# A nanobody against the polymer-forming protein of Celeribacter

Our target was the polymer-forming protein from Celeribacter, or possibly one domain of it.

Target sequence: MINLRRVMDEDRVFSESGSYDGLIARDAVVQEGVELRLQGVVGGNLVVKRGALVYLDATVGGAIRNEGGRILPVRVLEAPFLESA

Starting nanobody, numbered sequentially along the chain: QVQLQESGGGLVQAGESLRLSCAASGGTSSIYFMGWFRQAPGKEREFVASILWNGITSYAMDFVKGRFTISRDNSKNTLYLQMNSLKPEDTAVYYCAAGREEVLTSLEEDYDYWGQGTQVTVSS

Every structure and outcome here was computed rather than measured, with each effect judged by comparing predicted interfaces.

## 1. Position 102 in CDR3

We began with Glu102→Tyr in the nanobody, and the predicted effect was negative. The glutamate had only grazed the target's Leu72, Pro73 and Val76. Tyrosine rested against Pro73 and Val76 and hydrogen-bonded to the backbone of Arg75. Those added contacts did not explain the decline, and the starting sequence remained the working design.

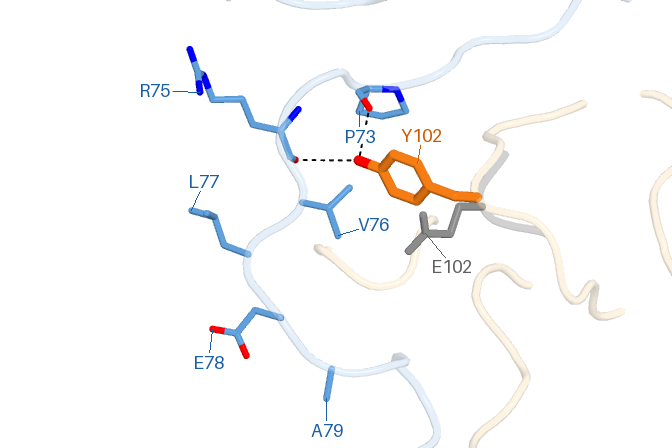
Glu102→Tyr near target Pro73, Arg75 and Val76, with the old side chain gray, the new one orange and target residues blue. Here and below, any dashes link polar atoms that lie close in one sampled model; only those that persist from model to model count as bonds in the text.

## 2. Positions 32 and 52 in CDR1 and CDR2

With Tyr32→Gly + Leu52→Val, predicted binding was far weaker. The binder's Tyr32 had leaned on target Pro80, and Leu52 on Pro73, but the mutant could not be placed reliably. Both edits shortened side chains that met proline rings, so lost nonpolar contact was a plausible cause.

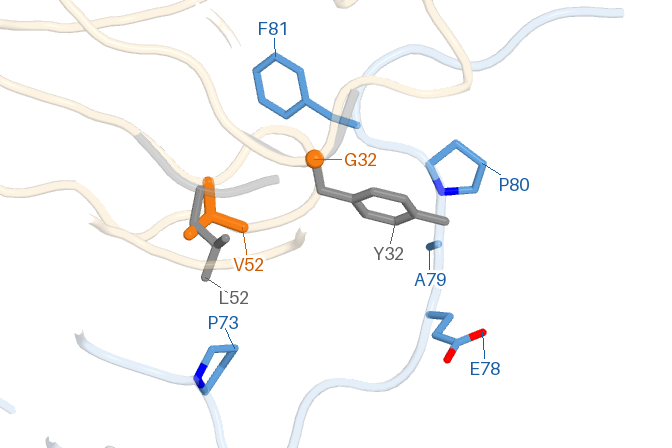
Tyr32→Gly + Leu52→Val, laid onto the earlier pose, near target Pro73 and Pro80.

## 3. Positions 28 and 102 in CDR1 and CDR3

Thr28→Phe + Glu102→Asn scored below the working design. Threonine had sat against the target's Leu82, whereas phenylalanine only brushed Glu83 and Ser84. Asn102 did settle on target Pro73. The lost leucine contact may have mattered, as may the charge that both replacements of Glu102 removed.

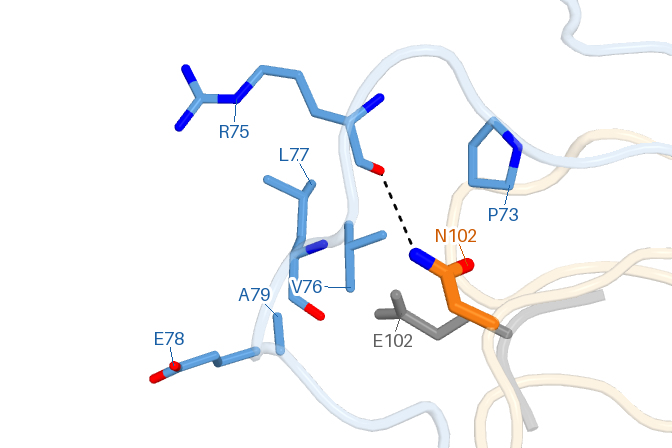
Glu102→Asn near target Pro73, Arg75 and Val76.

## 4. Positions 54 and 104 in CDR2 and CDR3

Asn54→Gln + Leu104→Tyr made the modelled interaction much weaker, leaving no dependable pose. Asn54 had hardly reached the target's Pro73. Leu104, though, had nestled against target Ile71, with its backbone hydrogen-bonded to Ile71 and Asn66. An aromatic ring might have pried those bonds apart, but the edits were not tested separately.

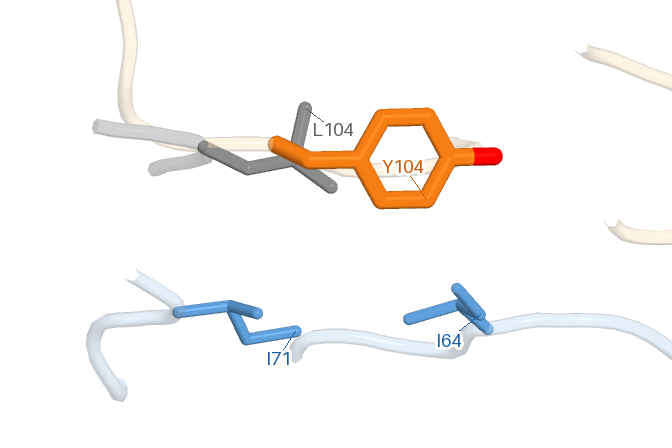
Leu104→Tyr beside target Ile64 and Ile71.

## 5. Position 57 in CDR2

On its own, Thr57→His had a strongly negative predicted effect. The threonine had only skimmed the target's Ile64, yet the mutant had no convincing placement. Direct contacts told us little here. Perhaps the β-branched threonine helped keep this stretch extended, so that the binder's Tyr59 could pair with the target backbone.

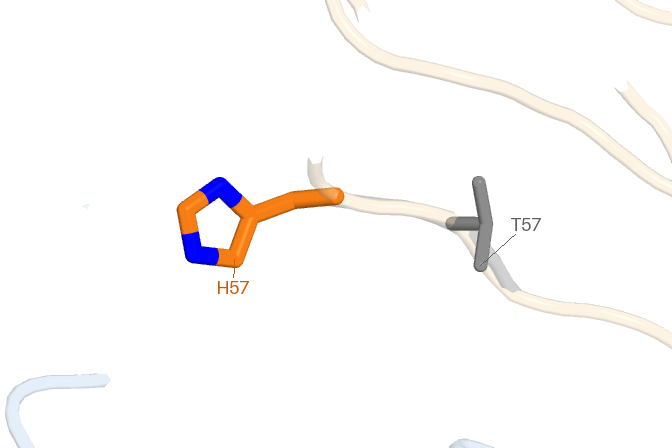
Thr57→His, laid onto the earlier pose, with no target residue close enough to be drawn.

## 6. Positions 106 and 107 in CDR3

Ser106→Thr + Leu107→Arg was expected to hurt binding badly, and the pose became uncertain. Serine had hydrogen-bonded to the target's Asn66 and the backbone of Gly68, while leucine had lain against Gly68 and Arg70. The new arginine could have been repelled by target Arg70, though this mutant alone could not establish that.

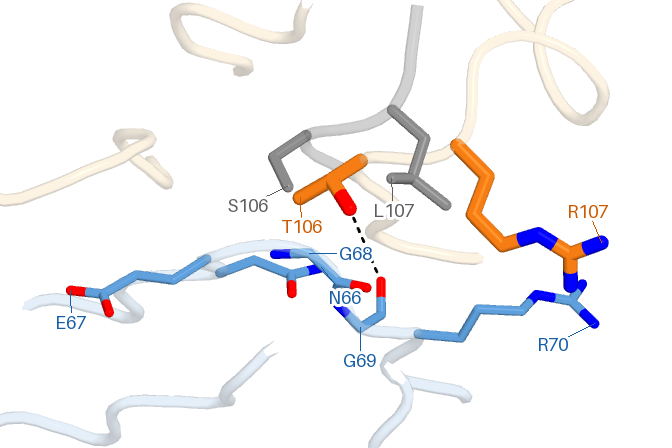
Ser106→Thr + Leu107→Arg near target Asn66, Gly68 and Arg70.

## 7. Position 52 in CDR2

For Leu52→Tyr, predicted binding was weaker. Leucine had rested on the target's Pro73, while the tyrosine mutant gave no trustworthy pose. Together with the earlier mutant containing valine, this suggested that the spot suited a nonpolar side chain of about leucine's size and shape.

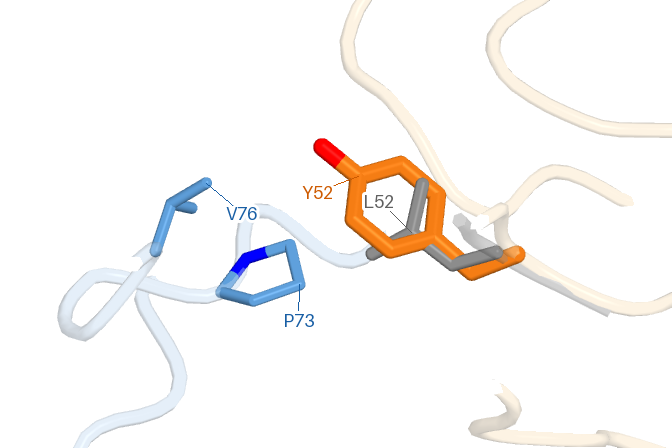
Leu52→Tyr near target Pro73 and Val76.

## 8. Positions 29 and 33 in CDR1

Ser29→Thr + Phe33→Leu scored above the starting sequence and became the working design. Position 29 still only grazed the target around Pro80, and position 33 gave up a faint contact with Phe81.

The other changes lay in CDR3. The binder's Glu102 settled onto target Pro73 and Leu104 reached Ile64, although Ser106 lost its hydrogen bond to Asn66. The benefit may therefore have been indirect, through how the loops sat, and neither edit could be credited alone.

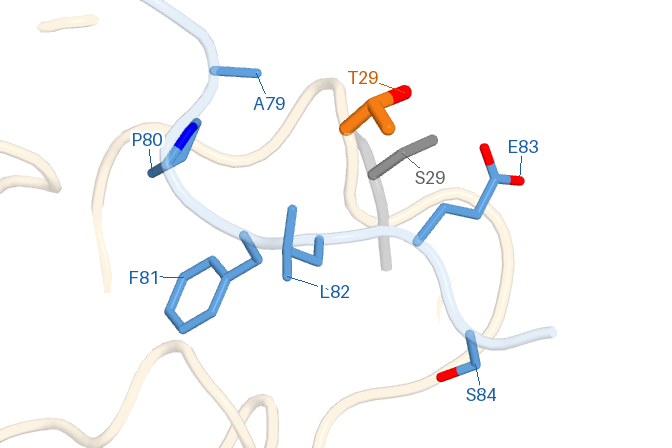
Ser29→Thr near target Pro80, Phe81 and Leu82.

## 9. Positions 53 and 106 in CDR2 and CDR3

The modelled interaction got stronger with Trp53→Arg + Ser106→Thr, and both edits were carried forward. In the working design, tryptophan had lain against the target's Leu77, Glu78 and Pro80; arginine found no lasting partner. Thr106 pressed against target Asn66 and Gly68, without serine's hydrogen bond to the Gly68 backbone.

The pose also shifted. The binder's Ile56 gained target Pro73, while Tyr32 left Pro80, Arg72 left Phe81 and Leu104 left Ile64. Apparently, contact with the target's C-terminal stretch was dispensable. Threonine's acceptance here also cast more suspicion on Arg107 in the sixth mutant.

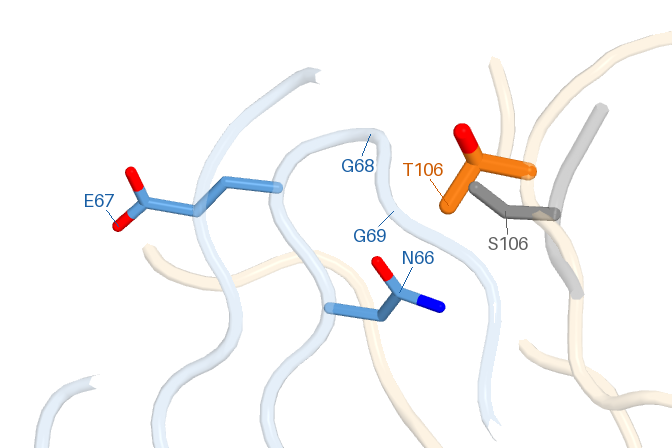
Ser106→Thr beside target Asn66 and Gly68.

## 10. Positions 32 and 105 in CDR1 and CDR3

Tyr32→Met + Thr105→His scored far below the working design, with no reliable pose. Tyr32 by now had no stable target contact, and Thr105 only brushed the target's Asn66, Gly69 and Arg70. The contacts left this unexplained, though either residue might have supported the shape of its loop.

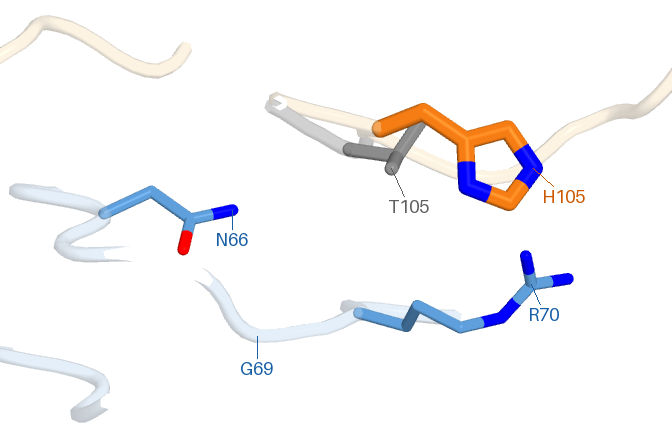
Thr105→His, laid onto the earlier pose, near target Asn66, Gly69 and Arg70.

## 11. Position 59 in CDR2

The predicted effect of Tyr59→Ala was sharply negative. Tyr59 had formed backbone hydrogen bonds with the target's Ile64 and Asn66, and the mutant could not be positioned with confidence. Alanine has the same backbone groups, so why should it matter? Tyrosine favors strand geometry more than alanine does, and its ring may have held this segment in place for pairing.

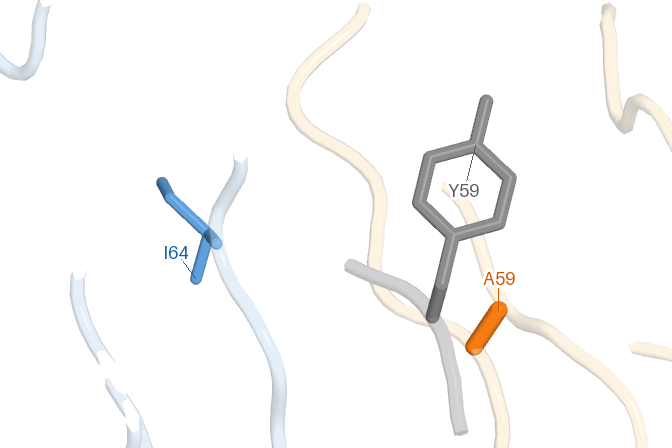
Tyr59→Ala near target Ile64.

## 12. Positions 58 and 106 in CDR2 and CDR3

Predicted binding was much weaker for Ser58→Trp + Thr106→Gln, and no clear pose emerged. Serine had fitted against the target's Ile64, and threonine against Asn66 and Gly68. Both edits put longer side chains where small ones lay close to the target, so crowding at either site was possible.

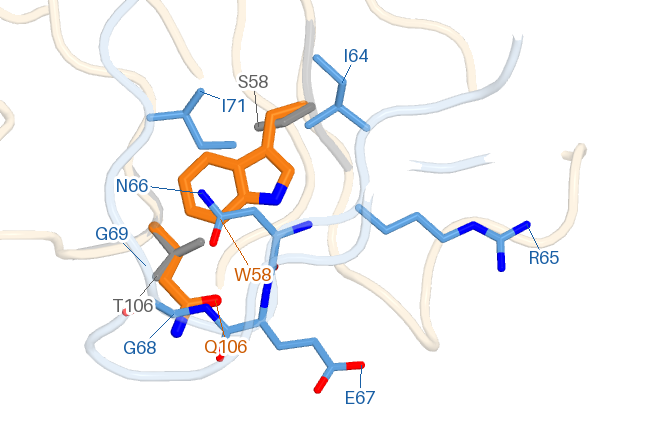
Ser58→Trp + Thr106→Gln, laid onto the earlier pose, near target Ile64, Asn66 and Gly68.

## 13. Positions 29 and 103 in CDR1 and CDR3

Thr29→Ile + Val103→Ile weakened the modelled interaction greatly, leaving its geometry in doubt. Thr29 had no persistent target contact, whereas Val103 had sat against the target's Arg70 and Leu72. Even one extra carbon might have been too much there, although an indirect effect from CDR1 remained possible.

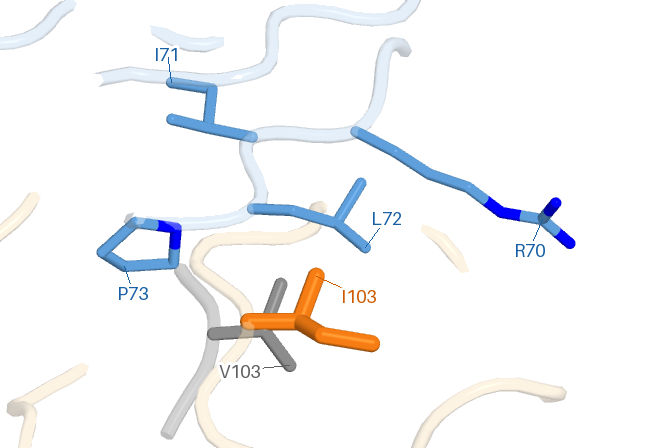
Val103→Ile near target Arg70 and Leu72.

## 14. Position 56 in CDR2

Ile56→Leu had a positive predicted effect and joined the working design. Isoleucine had contacted the target's Pro73; leucine kept that contact and also reached Ile64. The two side chains are isomers, so the gain probably came from shape: branching farther from the backbone seemed to let leucine bridge these nonpolar residues.

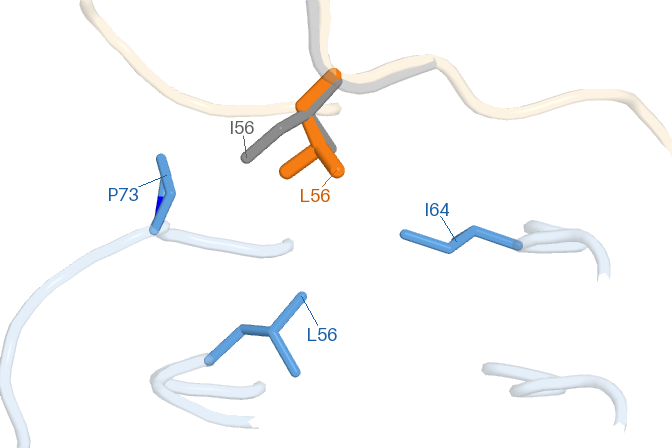
The binder's Ile56→Leu near the target's Leu56, Ile64 and Pro73.

## 15. Positions 104 and 110 in CDR3

Leu104→Tyr + Asp110→Trp was expected to hurt binding severely, and the mutant lacked a credible pose. Leu104 had met the target's Ile71 through both packing and backbone pairing, while Asp110 had formed a salt bridge with Arg70. Tryptophan could not supply that charge. Tyr104 had also appeared in an earlier sharp decline, so either edit could have been responsible.

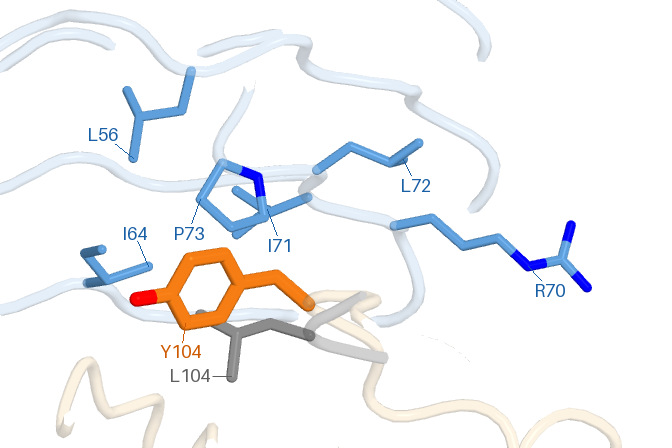
Leu104→Tyr, laid onto the earlier pose, near target Ile64, Arg70 and Ile71.

## 16. Positions 57 and 106 in CDR2 and CDR3

Thr57→Met + Thr106→Arg fell far below the working design in the predictions and had no settled pose. Thr57 had lightly touched the target's Ile64, and Thr106 had rested on Asn66 and Gly68. As with histidine, position 57 lost its β-branch; as with glutamine, position 106 grew longer beside a close-lying target loop. Either could have mattered.

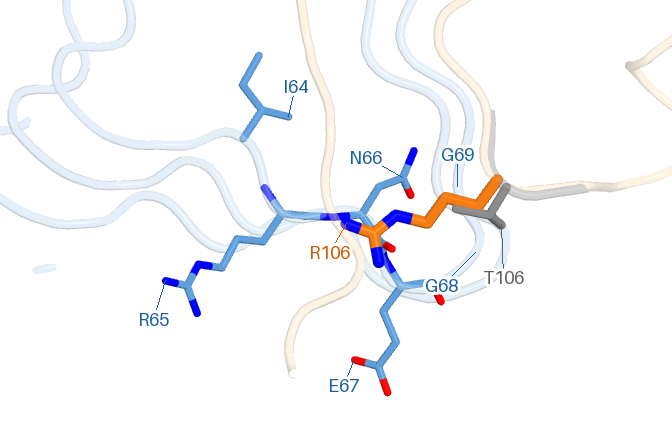
Thr106→Arg, laid onto the earlier pose, near target Asn66, Glu67 and Gly68.

## 17. Position 103 in CDR3

With Val103→Pro, the modelled interaction got far weaker. Valine's fit against the target's Arg70 and Leu72 gave way to an uncertain placement. Proline restricts the backbone, and it may have distorted the segment that positioned the binder's Leu104 for pairing with target Ile71.

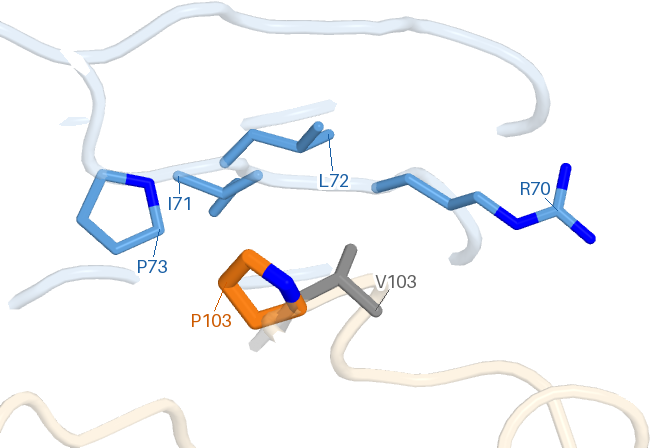
Val103→Pro, laid onto the earlier pose, near target Arg70, Ile71 and Leu72.

## 18. Positions 56 and 58 in CDR2

Leu56→Ile + Ser58→Ala had a large negative predicted effect, with no dependable pose. The binder's Leu56 had spanned target Ile64 and Pro73, and Ser58 had also touched Ile64. Because isoleucine had supported a pose before, reverting to it seemed an incomplete explanation. Serine's hydroxyl may have mattered as well as its small size.

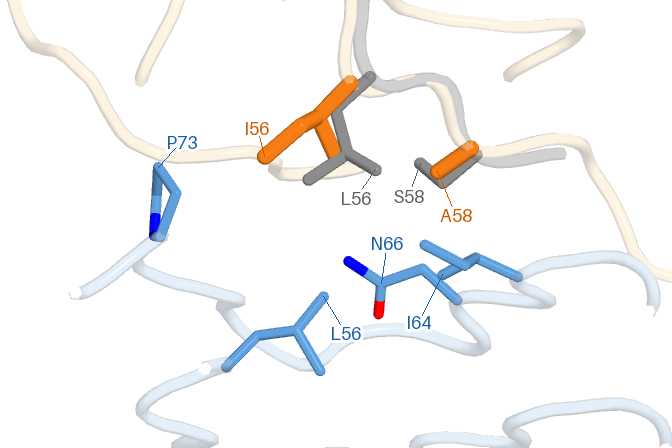
The binder's Leu56→Ile + Ser58→Ala near target Ile64, Asn66 and Pro73.

## 19. Positions 56 and 105 in CDR2 and CDR3

Leu56→Ile + Thr105→Gln left predicted binding much weaker and the pose unresolved. The reversion removed the leucine that bridged the target's Ile64 and Pro73, while Thr105 had only skimmed Asn66, Gly69 and Arg70. This mutant differed from the ninth only by Gln105, which suggested that threonine mattered there, perhaps by shaping CDR3.

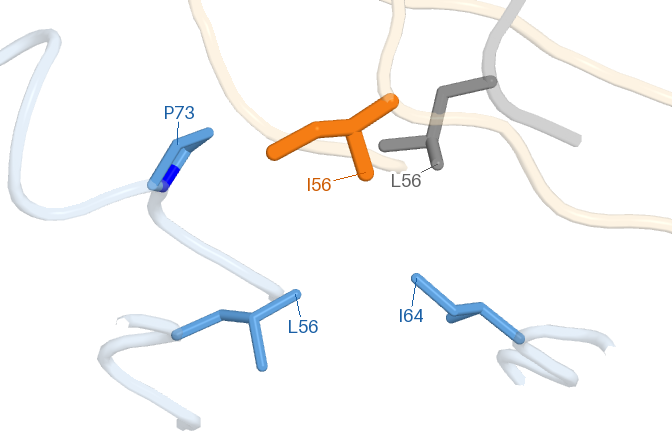
The binder's Leu56→Ile near target Ile64 and Pro73.

## What the predictions favored

The best design overall was the fourteenth mutant, carrying Ser29→Thr + Phe33→Leu + Trp53→Arg + Ile56→Leu + Ser106→Thr. It scored far above the start, though its predicted interface was only moderately confident.

Final sequence: QVQLQESGGGLVQAGESLRLSCAASGGTTSIYLMGWFRQAPGKEREFVASILRNGLTSYAMDFVKGRFTISRDNSKNTLYLQMNSLKPEDTAVYYCAAGREEVLTTLEEDYDYWGQGTQVTVSS

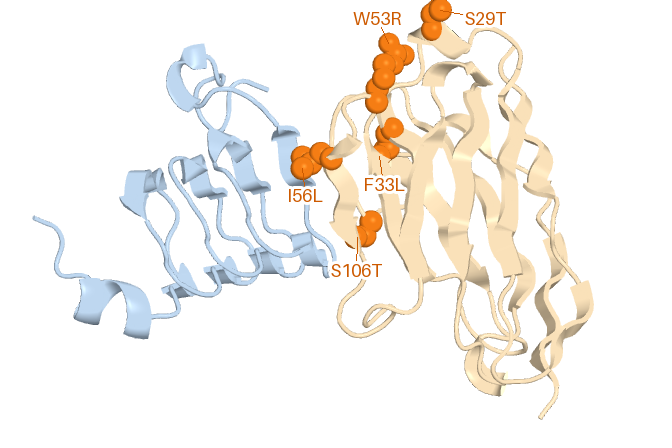
The final complex, with the target pale blue, the binder pale orange and side chains that differ from the start as orange spheres.

So what did this target want? The predictions favored backbone pairing with its strands: binder Tyr59 with target Ile64 and Asn66, and binder Leu104 with target Ile71. Around those bonds they favored moderately sized nonpolar side chains, with Leu52 on target Pro73, Leu56 bridging Ile64 and Pro73, and Val103 against Arg70 and Leu72. Small hydroxyl-bearing residues suited positions 58 and 106, facing target Ile64 and the Asn66–Gly68 turn.

The binder's acidic Asp110 paired with target Arg70, and Glu102 lay on Pro73. Framework Met61, which was never varied, met target Val47, Arg65 and Glu67. Threonine was favored at binder positions 57 and 105 despite little direct contact, while a grip on the target's C-terminal stretch appeared unnecessary.

The predictions argued against tyrosine at binder positions 52 and 102, alanine at 59 and proline at 103. Less certainly, since these edits came in pairs, they also disfavored bulky side chains at 58, 104 and 106, and any added positive charge or lost negative charge beside the target's Arg70.